# Editing an antibody Fv against a DUF5062 protein

The target was a DUF5062 family protein from Aliagarivorans: MKTYKHEAQMLKKALQVGELYAQQRGFAKFPAGTSEKDKVAAIYMLLAEDKQLTPLPKDKQTGPEMRHKLVLWLAKQLPEDHYLLET

The starting Fv, with each chain numbered sequentially: VH: EVQLVESGGGLVQPGGSLRLSCEASEITLSDYFMNWVRQAPGKGLEWVSIILTDGSTYYADSVKGRFTISRDNSKNTMYLQMNSLRAEDTAVYYCARSTDTRSDLFWGQGTLVTVSS VL: QSVLTQPPSVSAAPGQKVTISCSGSSSIIAYLLVSWYQQLPGTAPKLLIYDNDERASGIPDRFSGSKSGTSATLGITGLQTGDEADYYCGTFDFFLIRWVFGGGTKLTVL

The predicted pose of the binder on its target:
């Protein structure tokens, strides 16, 4: 599994971009107080449904695996020299 | 109250150098993205440079190779070293901080740099 | 690279409503957060709206922001003569690591 030096920052940004993606698709903002866990699951499922990422096998749809999928989804959108891609 | 105070502006000839400073109060600069943004007389806002929380630096194409952004954490101060100055660098230079998760610039008062023969 | 386009000027009478648009030149703007700044004559810019629709501390609720696709909008209701200023949209281009600003809109309160 590829691990980025800024993985925590990448996840935060992936959730921000993912929520903007959801809003463009017509979904409301997450209610205040929505947990990170719930945001990760919701955004992961939307992106998988929209074929923006390859779904995890059913037995690997865990919190850590979904977070990493979102990180990889963001990483593919960044220029190669982006500071967040440092390993 | 958070304040960003720029200093070091003045009159300089083309080809000259100048160093701007931005001193912050009530925040630790290294916790934020710190920016220089300039505004030529009667013109709009132009981003110049950023230093990220990890110390990475980025520059507008118009200043690359001439300007250097830096930070001295012990003085809670950010700098802009401007070399090989040109007439088109004439502007009010603003220090502005933002966070890594928000689109949220907070601005200082600005310092005027005039590049003229 | 992305360009943010604003109308050069807008005007309205005191007490009325005005909107100022900010349009991105590329679809990537849909995935960025827009902020709005007021610049009163002779002063530094002041943050009004961040993250598309959040008011900065101390900003009255007659200022509002919204974004749909690649277009953002600043709304000002109950116009006052003190609102006469230049207004800028801006975004942090997280992908290229740079700030981008609109060209500014001069609001005249007649």
């Amino acid at each position: 599994m590829k691990t980025y030096k800024h993985e925590a920052q990448m996840l935060k940004k992936a959730l921000q971009v993912g929520e903007l993606y959801a809003q463009q698709r017509g979904f409301a903002k997450f209610p205040a107080g929505t947990s990170e866990k719930d945001k990760v699951a919701a955004i992961y499922m939307l992106l998988a449904e929209d074929k923006q990422l390859t779904p995890l096998p059913k037995d690997k749809q865990t919190g850590p695996e979904m977070r990493h999928k979102l990180v990889l989804w963001l990483a593919k959108q960044l220029p190669e020299d982006h500071y967040l891609l440092e390993t | 109250e958070v304040q960003l105070v720029e200093s070091g502006g003045g009159l300089v000839q083309p080809g000259g150098s100048l160093r701007l400073s931005c001193e912050a109060s009530e925040i630790t600069l290294s916790d934020y993205f710190m920016n220089w943004v300039r505004q030529a007389p009667g013109k709009g806002l132009e981003w110049v440079s950023i230093i990220l929380t990890d110390g990475s630096t980025y520059y507008a194409d118009s200043v690359k190779g001439r300007f250097t952004i830096s930070r001295d954490n012990s003085k809670n101060t950010m700098y802009l070293q401007m070399n090989s100055l040109r007439a088109e660098d004439t502007a009010v230079y603003y220090c502005a901080r933002s966070t890594d998760t928000r689109s949220d610039l907070f601005w200082g008062q600005g310092t005027l740099v005039t590049v003229s023969s | 690279q992305s360009v943010l386009t604003q109308p050069p000027s807008v005007s309205a009478a005191p007490g009325q409503k005005v909107t100022i648009s900010c349009s991105g030149s590329s679809s990537i703007i849909a995935y960025l957060l827009v902020s709005w700044y007021q610049q009163l004559p002779g002063t530094a810019p002041k943050l009004l709206i961040y993250d598309n629709d959040e008011r900065a501390s101390g900003i009255p609720d007659r200022f509002s922001g919204s974004k749909s696709g690649t277009s953002a909008t600043l709304g000002i209701t109950g116009l006052q003569t003190g609102d006469e200023a230049d207004y800028y949209c801006g975004t942090f281009d997280f992908f290229l690591i740079r700030w981008v600003f609109g060209g500014g809109t001069k609001l005249t309160v007649l």

All structures and changes in binding described here were predicted by computation, and none was checked by experiment.

## The light-chain loops and heavy-chain CDR-H2

The first variant, heavy-chain Y58N + light-chain Y31W + light-chain F95L, was a poorer predicted binder than the starting Fv, which remained the parent sequence. Light-chain Y31 had rested against target Y21, light-chain F95 against target Q77 and L78, and heavy-chain Y58 had grazed target Y83. The variant could not be placed reliably on the target, and no single edit could be blamed.

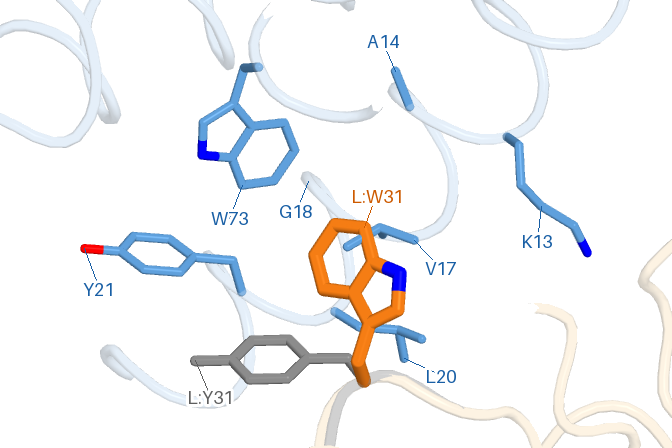
Light-chain Y31W is laid onto the earlier pose, with the old side chain gray, the new one orange and target residues, including V17, Y21 and W73, blue. Each close-up shows one of several predicted models, with close polar atoms joined by dashes; the text follows the consensus of the predictions, so the two can differ.

With heavy-chain S56R, predicted affinity rose, and the edit entered the parent sequence. Serine had only brushed target Y83, whereas arginine lay against it and formed a salt bridge with target E86. A close approach between heavy-chain D54 and target E86, both negative, also disappeared. Arginine's long stem and positive tip probably suited this pairing of a ring and an acid.

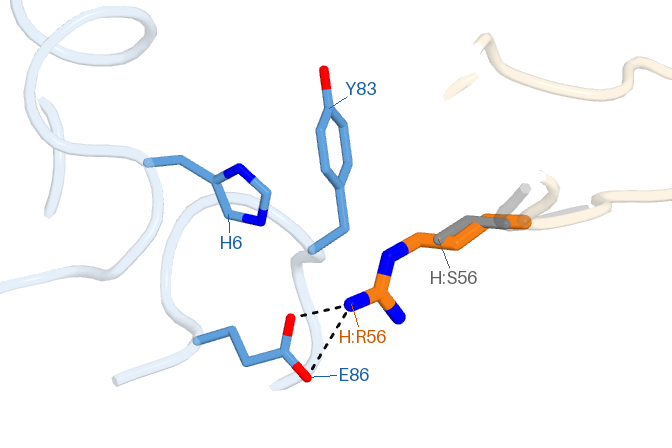
Heavy-chain S56R is shown with target H6, Y83 and E86.

Light-chain F94L + F95Y + L96F brought a large predicted loss. In the parent sequence, light-chain F94 nestled among target K13, V17, L74 and L78 and made a backbone hydrogen bond to target H82. Light-chain F95 covered target Q77 and L78, while light-chain L96 skimmed target P79. No dependable complex emerged for the variant, suggesting that this stretch of CDR-L3 needed a particular shape as well as hydrophobicity.

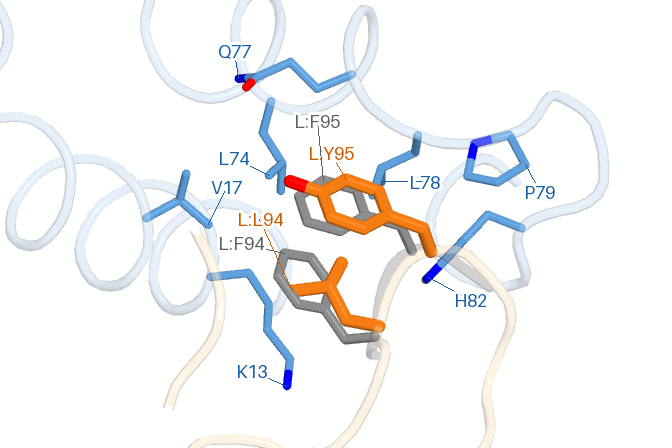
Light-chain F94L and F95Y appear with target K13, V17, L74, Q77 and L78.

## CDR-H3 and CDR-L1 along the helical surface

Heavy-chain T101R was predicted to be severely damaging. The CDR-H3 threonine had leaned on target K12 and made a backbone hydrogen bond to target Q16. Arginine may have brought too much bulk and positive charge toward target K12 and K13, although the variant had no trustworthy pose in which to check this.

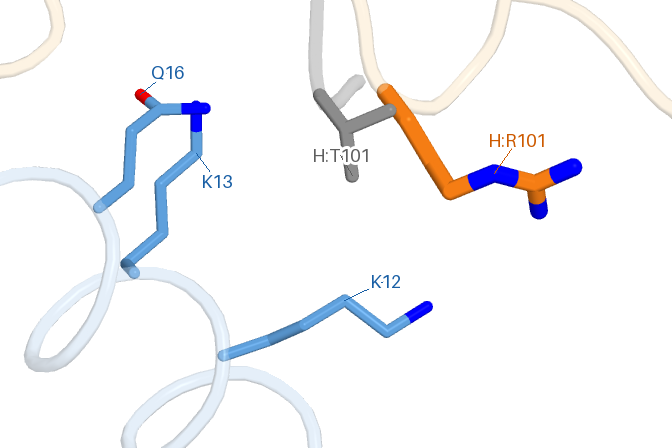
Heavy-chain T101R is laid onto the earlier pose beside target K12, K13 and Q16.

Light-chain L32F made a much poorer predicted binder. The leucine had made only glancing contact with target L20, and the variant's position on the target was uncertain. So slight a contact did not explain the loss, though a rigid ring may have disturbed CDR-L1.

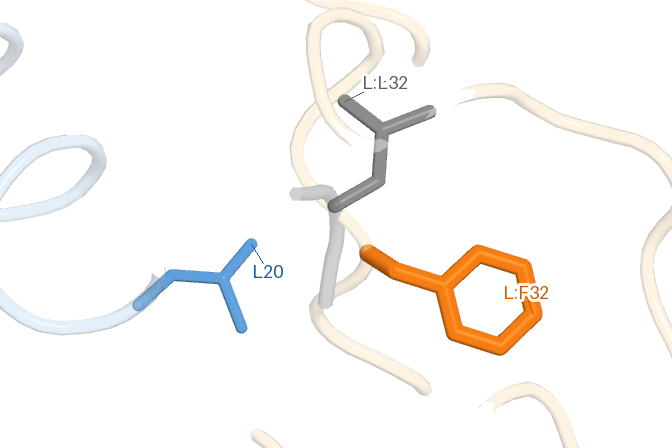
Light-chain L32F is shown beside target L20.

Light-chain Y31L gave a predicted gain and was carried forward. Tyrosine had lain against target Y21, and leucine kept that contact while adding target V17 and L20. The smaller, branched side chain apparently fitted this hydrophobic helical patch better than a flat ring did, showing how a residue can shrink and still reach more neighbours.

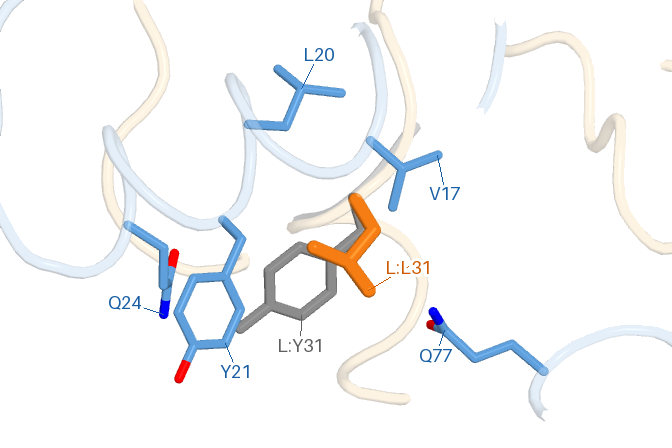
Light-chain Y31L appears with target V17, L20, Y21, Q24 and Q77.

With heavy-chain L52I + light-chain L31T + light-chain L32F, predicted affinity fell sharply. Light-chain T31 scarcely reached target V17 and L20, light-chain F32 only grazed target L20, and light-chain L33 lost its hold on that residue. Heavy-chain I52 stayed against target Y83, joined by heavy-chain F33, but heavy-chain D54 again approached the like-charged target E86. Short, polar threonine probably covered the patch poorly, yet light-chain L32F alone had been predicted to be damaging and could have accounted for much of the loss.

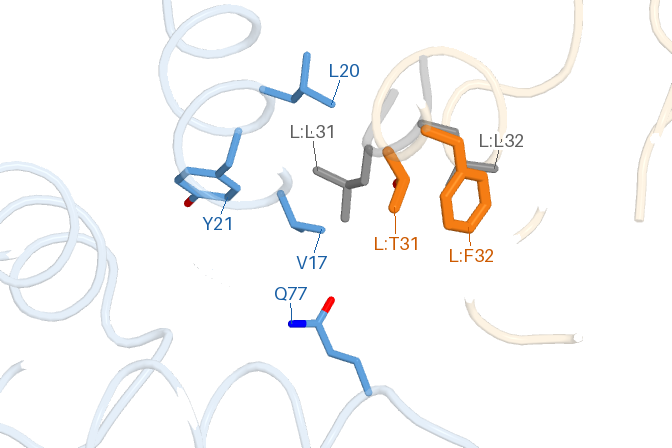
Light-chain L31T and L32F are shown with target V17, L20, Y21 and Q77.

## The rim and the target loop around H82

Light-chain L96D was predicted to be tolerated, with no clear gain, so the parent sequence kept leucine. Both side chains merely brushed target P79. Exchanging a hydrophobic group for a charge probably mattered little because the target hardly buried this position.

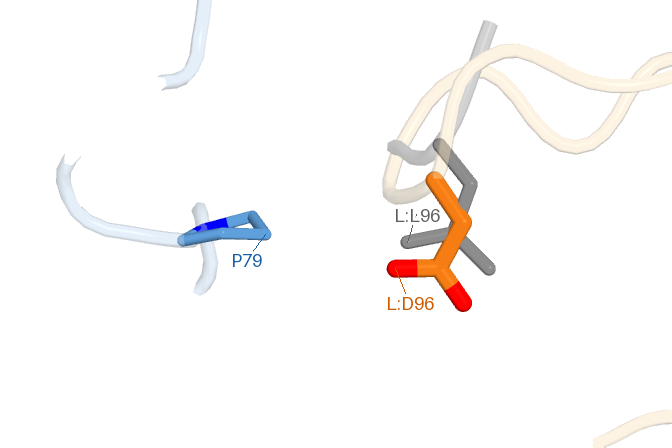
Light-chain L96D appears beside target P79.

Light-chain I28K was predicted to be advantageous and joined the parent sequence. Neither residue at this CDR-L1 position made a persistent contact with the target, so contacts did not explain the gain. An indirect effect on loop shape or surface charge was possible.

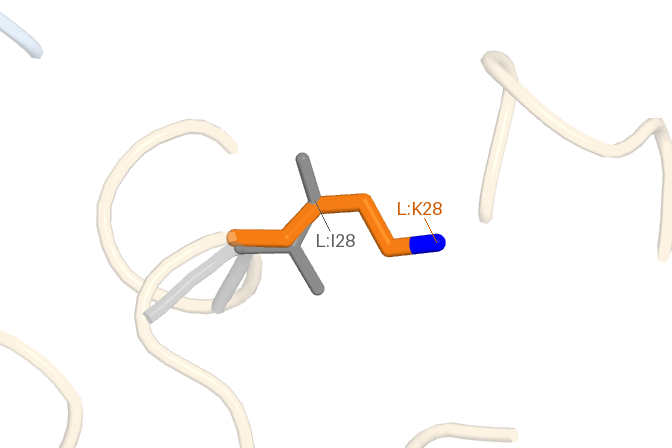
Light-chain I28K is shown with no target residue close enough to draw.

Light-chain I29L left predicted affinity about level and was not kept. Neither isomer engaged the target consistently, and moving the branch point left the side chain's size and hydrophobicity essentially the same.

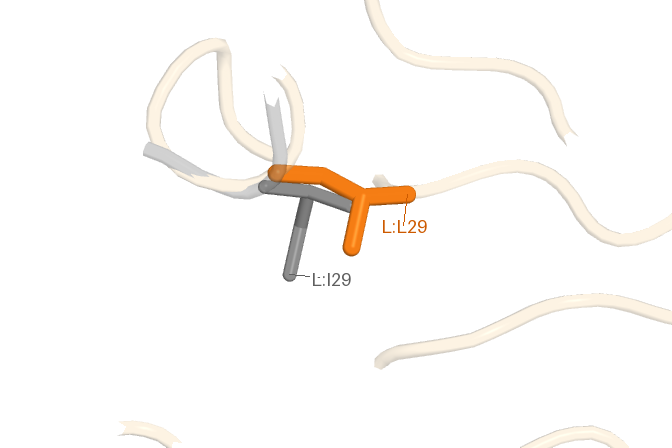
Light-chain I29L appears without any target residue in drawing range.

Heavy-chain D54P + heavy-chain R102S + light-chain I97V produced a better predicted binder, and all three edits passed into the parent sequence. Neither heavy-chain position had lasting target contact before or after, and light-chain V97 sat against target H82 and Y83 as isoleucine had. New hydrogen bonds appeared elsewhere, from heavy-chain R56 to the backbone of target D81 and from heavy-chain Y58 to that of target Y83. Proline may have steadied CDR-H2 while removing an acid, but no variant isolated its contribution.

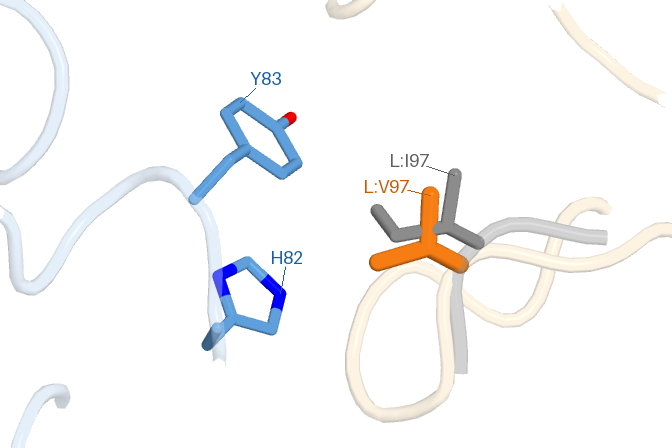
Light-chain I97V is shown with target H82 and Y83.

## CDR-L3 and the surroundings of target Y83

Heavy-chain F33Y + light-chain L31M + light-chain F95W led to a predicted loss. Heavy-chain Y33 gained hydrogen bonds to target Q9 and Y83, where phenylalanine had only skimmed the latter. Light-chain M31 still met target V17, L20 and Y21, and light-chain W95 still covered target Q77 and L78. Light-chain E54 gained a salt bridge with target K29, while heavy-chain Y58 lost its bond to the target backbone. These contacts did not readily explain the result, a reminder that added polar bonds need not repay the cost of displacing water.

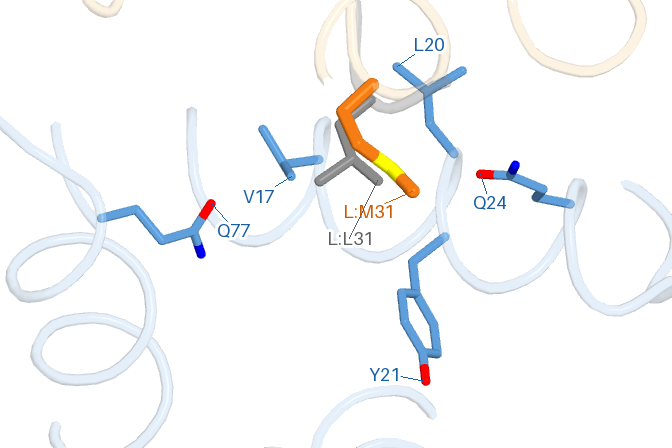
Light-chain L31M appears with target V17, L20, Y21, Q24 and Q77.

After light-chain F94G, predicted affinity fell steeply. The backbone hydrogen bond to target H82 survived, but the ring's contacts with target K13, V17, L74 and L78 vanished. Light-chain F95 picked up target V17 without making good the loss. This single edit pointed to the F94 side chain as a hydrophobic anchor.

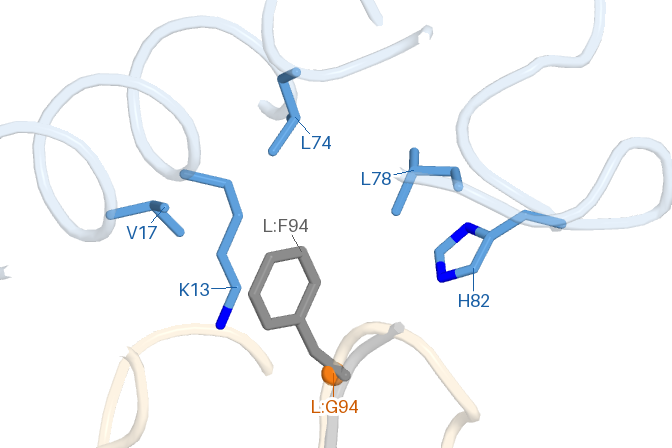
Light-chain F94G is shown with target K13, V17, L74, L78 and H82.

Heavy-chain L52F + R56Y + D100V was a far poorer predicted binder than the parent sequence. Both new CDR-H2 rings lay against target Y83, as their predecessors had, but heavy-chain Y56 traded arginine's hydrogen bond to the backbone of target D81 for one to target E86. In CDR-H3, heavy-chain V100 only grazed target Q9 and K13, and the backbone hydrogen bond to K13 was gone. The lost bonds or crowding around target Y83 may have been responsible, though the effects of the three edits could not be separated.

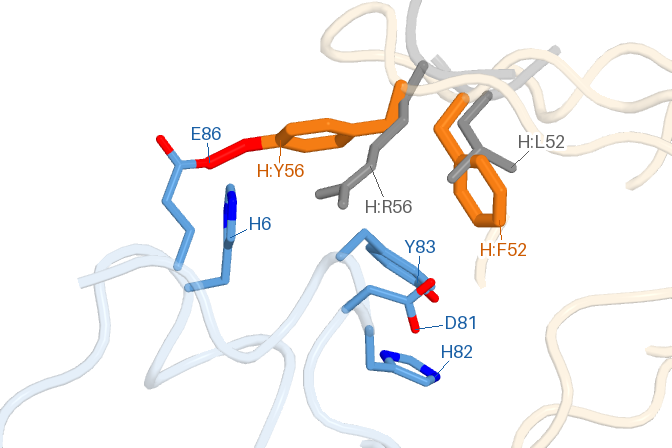
Heavy-chain R56Y and L52F are shown with target H6, D81, H82, Y83 and E86.

Heavy-chain Y58Q made little difference to predicted binding, and tyrosine stayed in the parent sequence. Glutamine gave up the hydrogen bond to the backbone of target Y83 and found no stable contact, while heavy-chain D100 gained a hydrogen bond to that same target residue. Perhaps the lost bond contributed little, or the new one offset it.

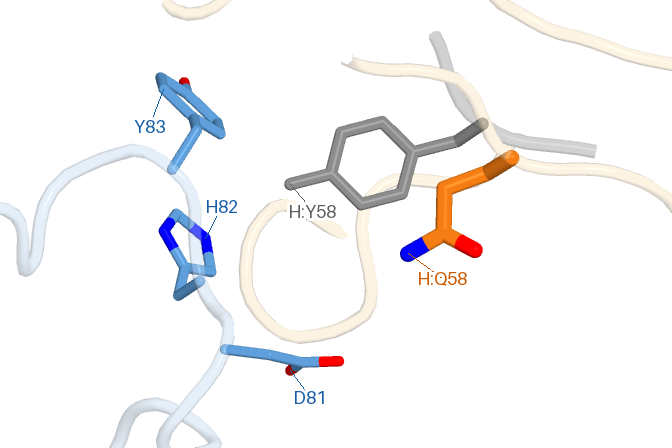
Heavy-chain Y58Q appears with target D81, H82 and Y83.

Light-chain F94H was predicted to be damaging. Histidine kept the contact with target K13 and the backbone hydrogen bond to target H82 but let go of target V17, L74 and L78, and light-chain F95 also came away from target L78. A smaller, more polar ring apparently replaced only part of what phenylalanine supplied, consistent with a milder predicted loss than that with glycine.

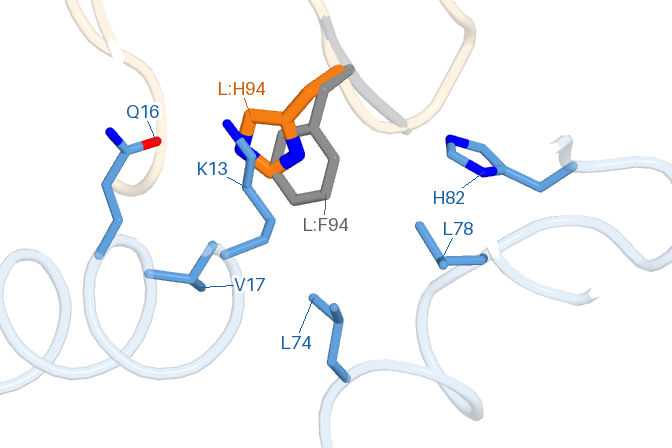
Light-chain F94H is shown with target K13, Q16, V17, L74, L78 and H82.

With heavy-chain R56L + heavy-chain T101Q + light-chain F94W, predicted affinity fell, and the parent sequence stood. Heavy-chain L56 still rested on target Y83 but could not bond to the backbone of target D81. Heavy-chain Q101 kept its backbone bond to target Q16, added another hydrogen bond to it and leaned on target K12. Light-chain W94 preserved phenylalanine's contacts, yet light-chain F95 lost target Q77 and L78, and heavy-chain Y58 lost its bond to target Y83. The larger ring may have pushed its neighbour aside, but none of these edits was tried alone.

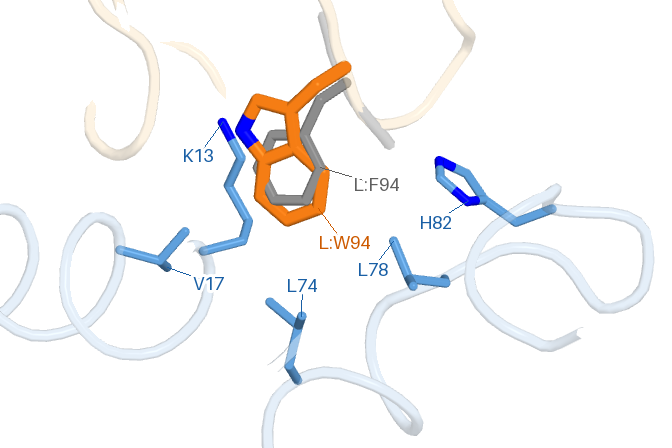
Light-chain F94W appears with target K13, V17, L74, L78 and H82.

## The whole interface

The best design carried heavy-chain D54P + S56R + R102S and light-chain I28K + Y31L + I97V. It was a far better predicted binder than the starting Fv, and its interface was modelled with confidence.

Its sequence was: VH: EVQLVESGGGLVQPGGSLRLSCEASEITLSDYFMNWVRQAPGKGLEWVSIILTPGRTYYADSVKGRFTISRDNSKNTMYLQMNSLRAEDTAVYYCARSTDTSSDLFWGQGTLVTVSS VL: QSVLTQPPSVSAAPGQKVTISCSGSSSKIALLLVSWYQQLPGTAPKLLIYDNDERASGIPDRFSGSKSGTSATLGITGLQTGDEADYYCGTFDFFLVRWVFGGGTKLTVL

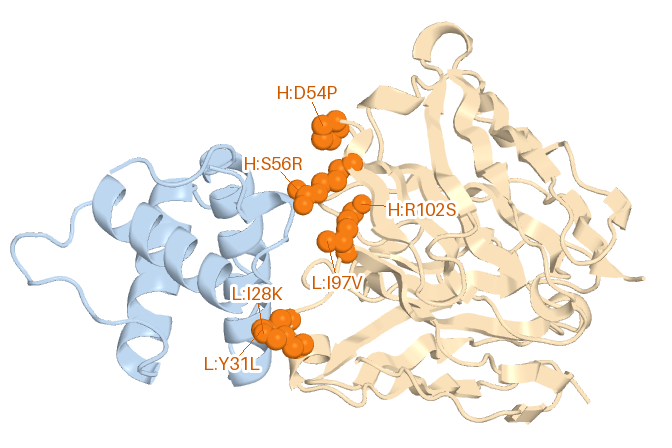
The final complex is shown with the target pale blue, the binder pale orange and the side chains that differ from the start as orange spheres.

Against the target's helices, the predictions favored closely fitted hydrophobic side chains from the light chain. The clearest cases were phenylalanine at light-chain 94, among target K13, V17, L74 and L78, and leucine at light-chain 31, on target V17, L20 and Y21. Light-chain A30, L33, F95 and V97 extended this nonpolar surface, and light-chain D53 paired with target K29, although none was tested singly.

At the target loop around Y83, the predictions favored arginine at heavy-chain 56, which could lie against the ring beside heavy-chain L52 while reaching a polar partner, first target E86 and finally the backbone of target D81. Heavy-chain D100 and T101, both small and polar, supplied backbone hydrogen bonds to target K13 and Q16. Lysine was preferred at light-chain 28 for no visible reason, while light-chain 29 and 96 and heavy-chain 58 each tolerated a substitution.

The predictions argued against a small or polar residue at light-chain 94, phenylalanine at light-chain 32, and arginine at heavy-chain 101 next to the target's lysines. They also gave no support to adding aromatic bulk, since every variant that introduced a new or larger aromatic side chain was a poorer predicted binder, though most of those carried other edits too.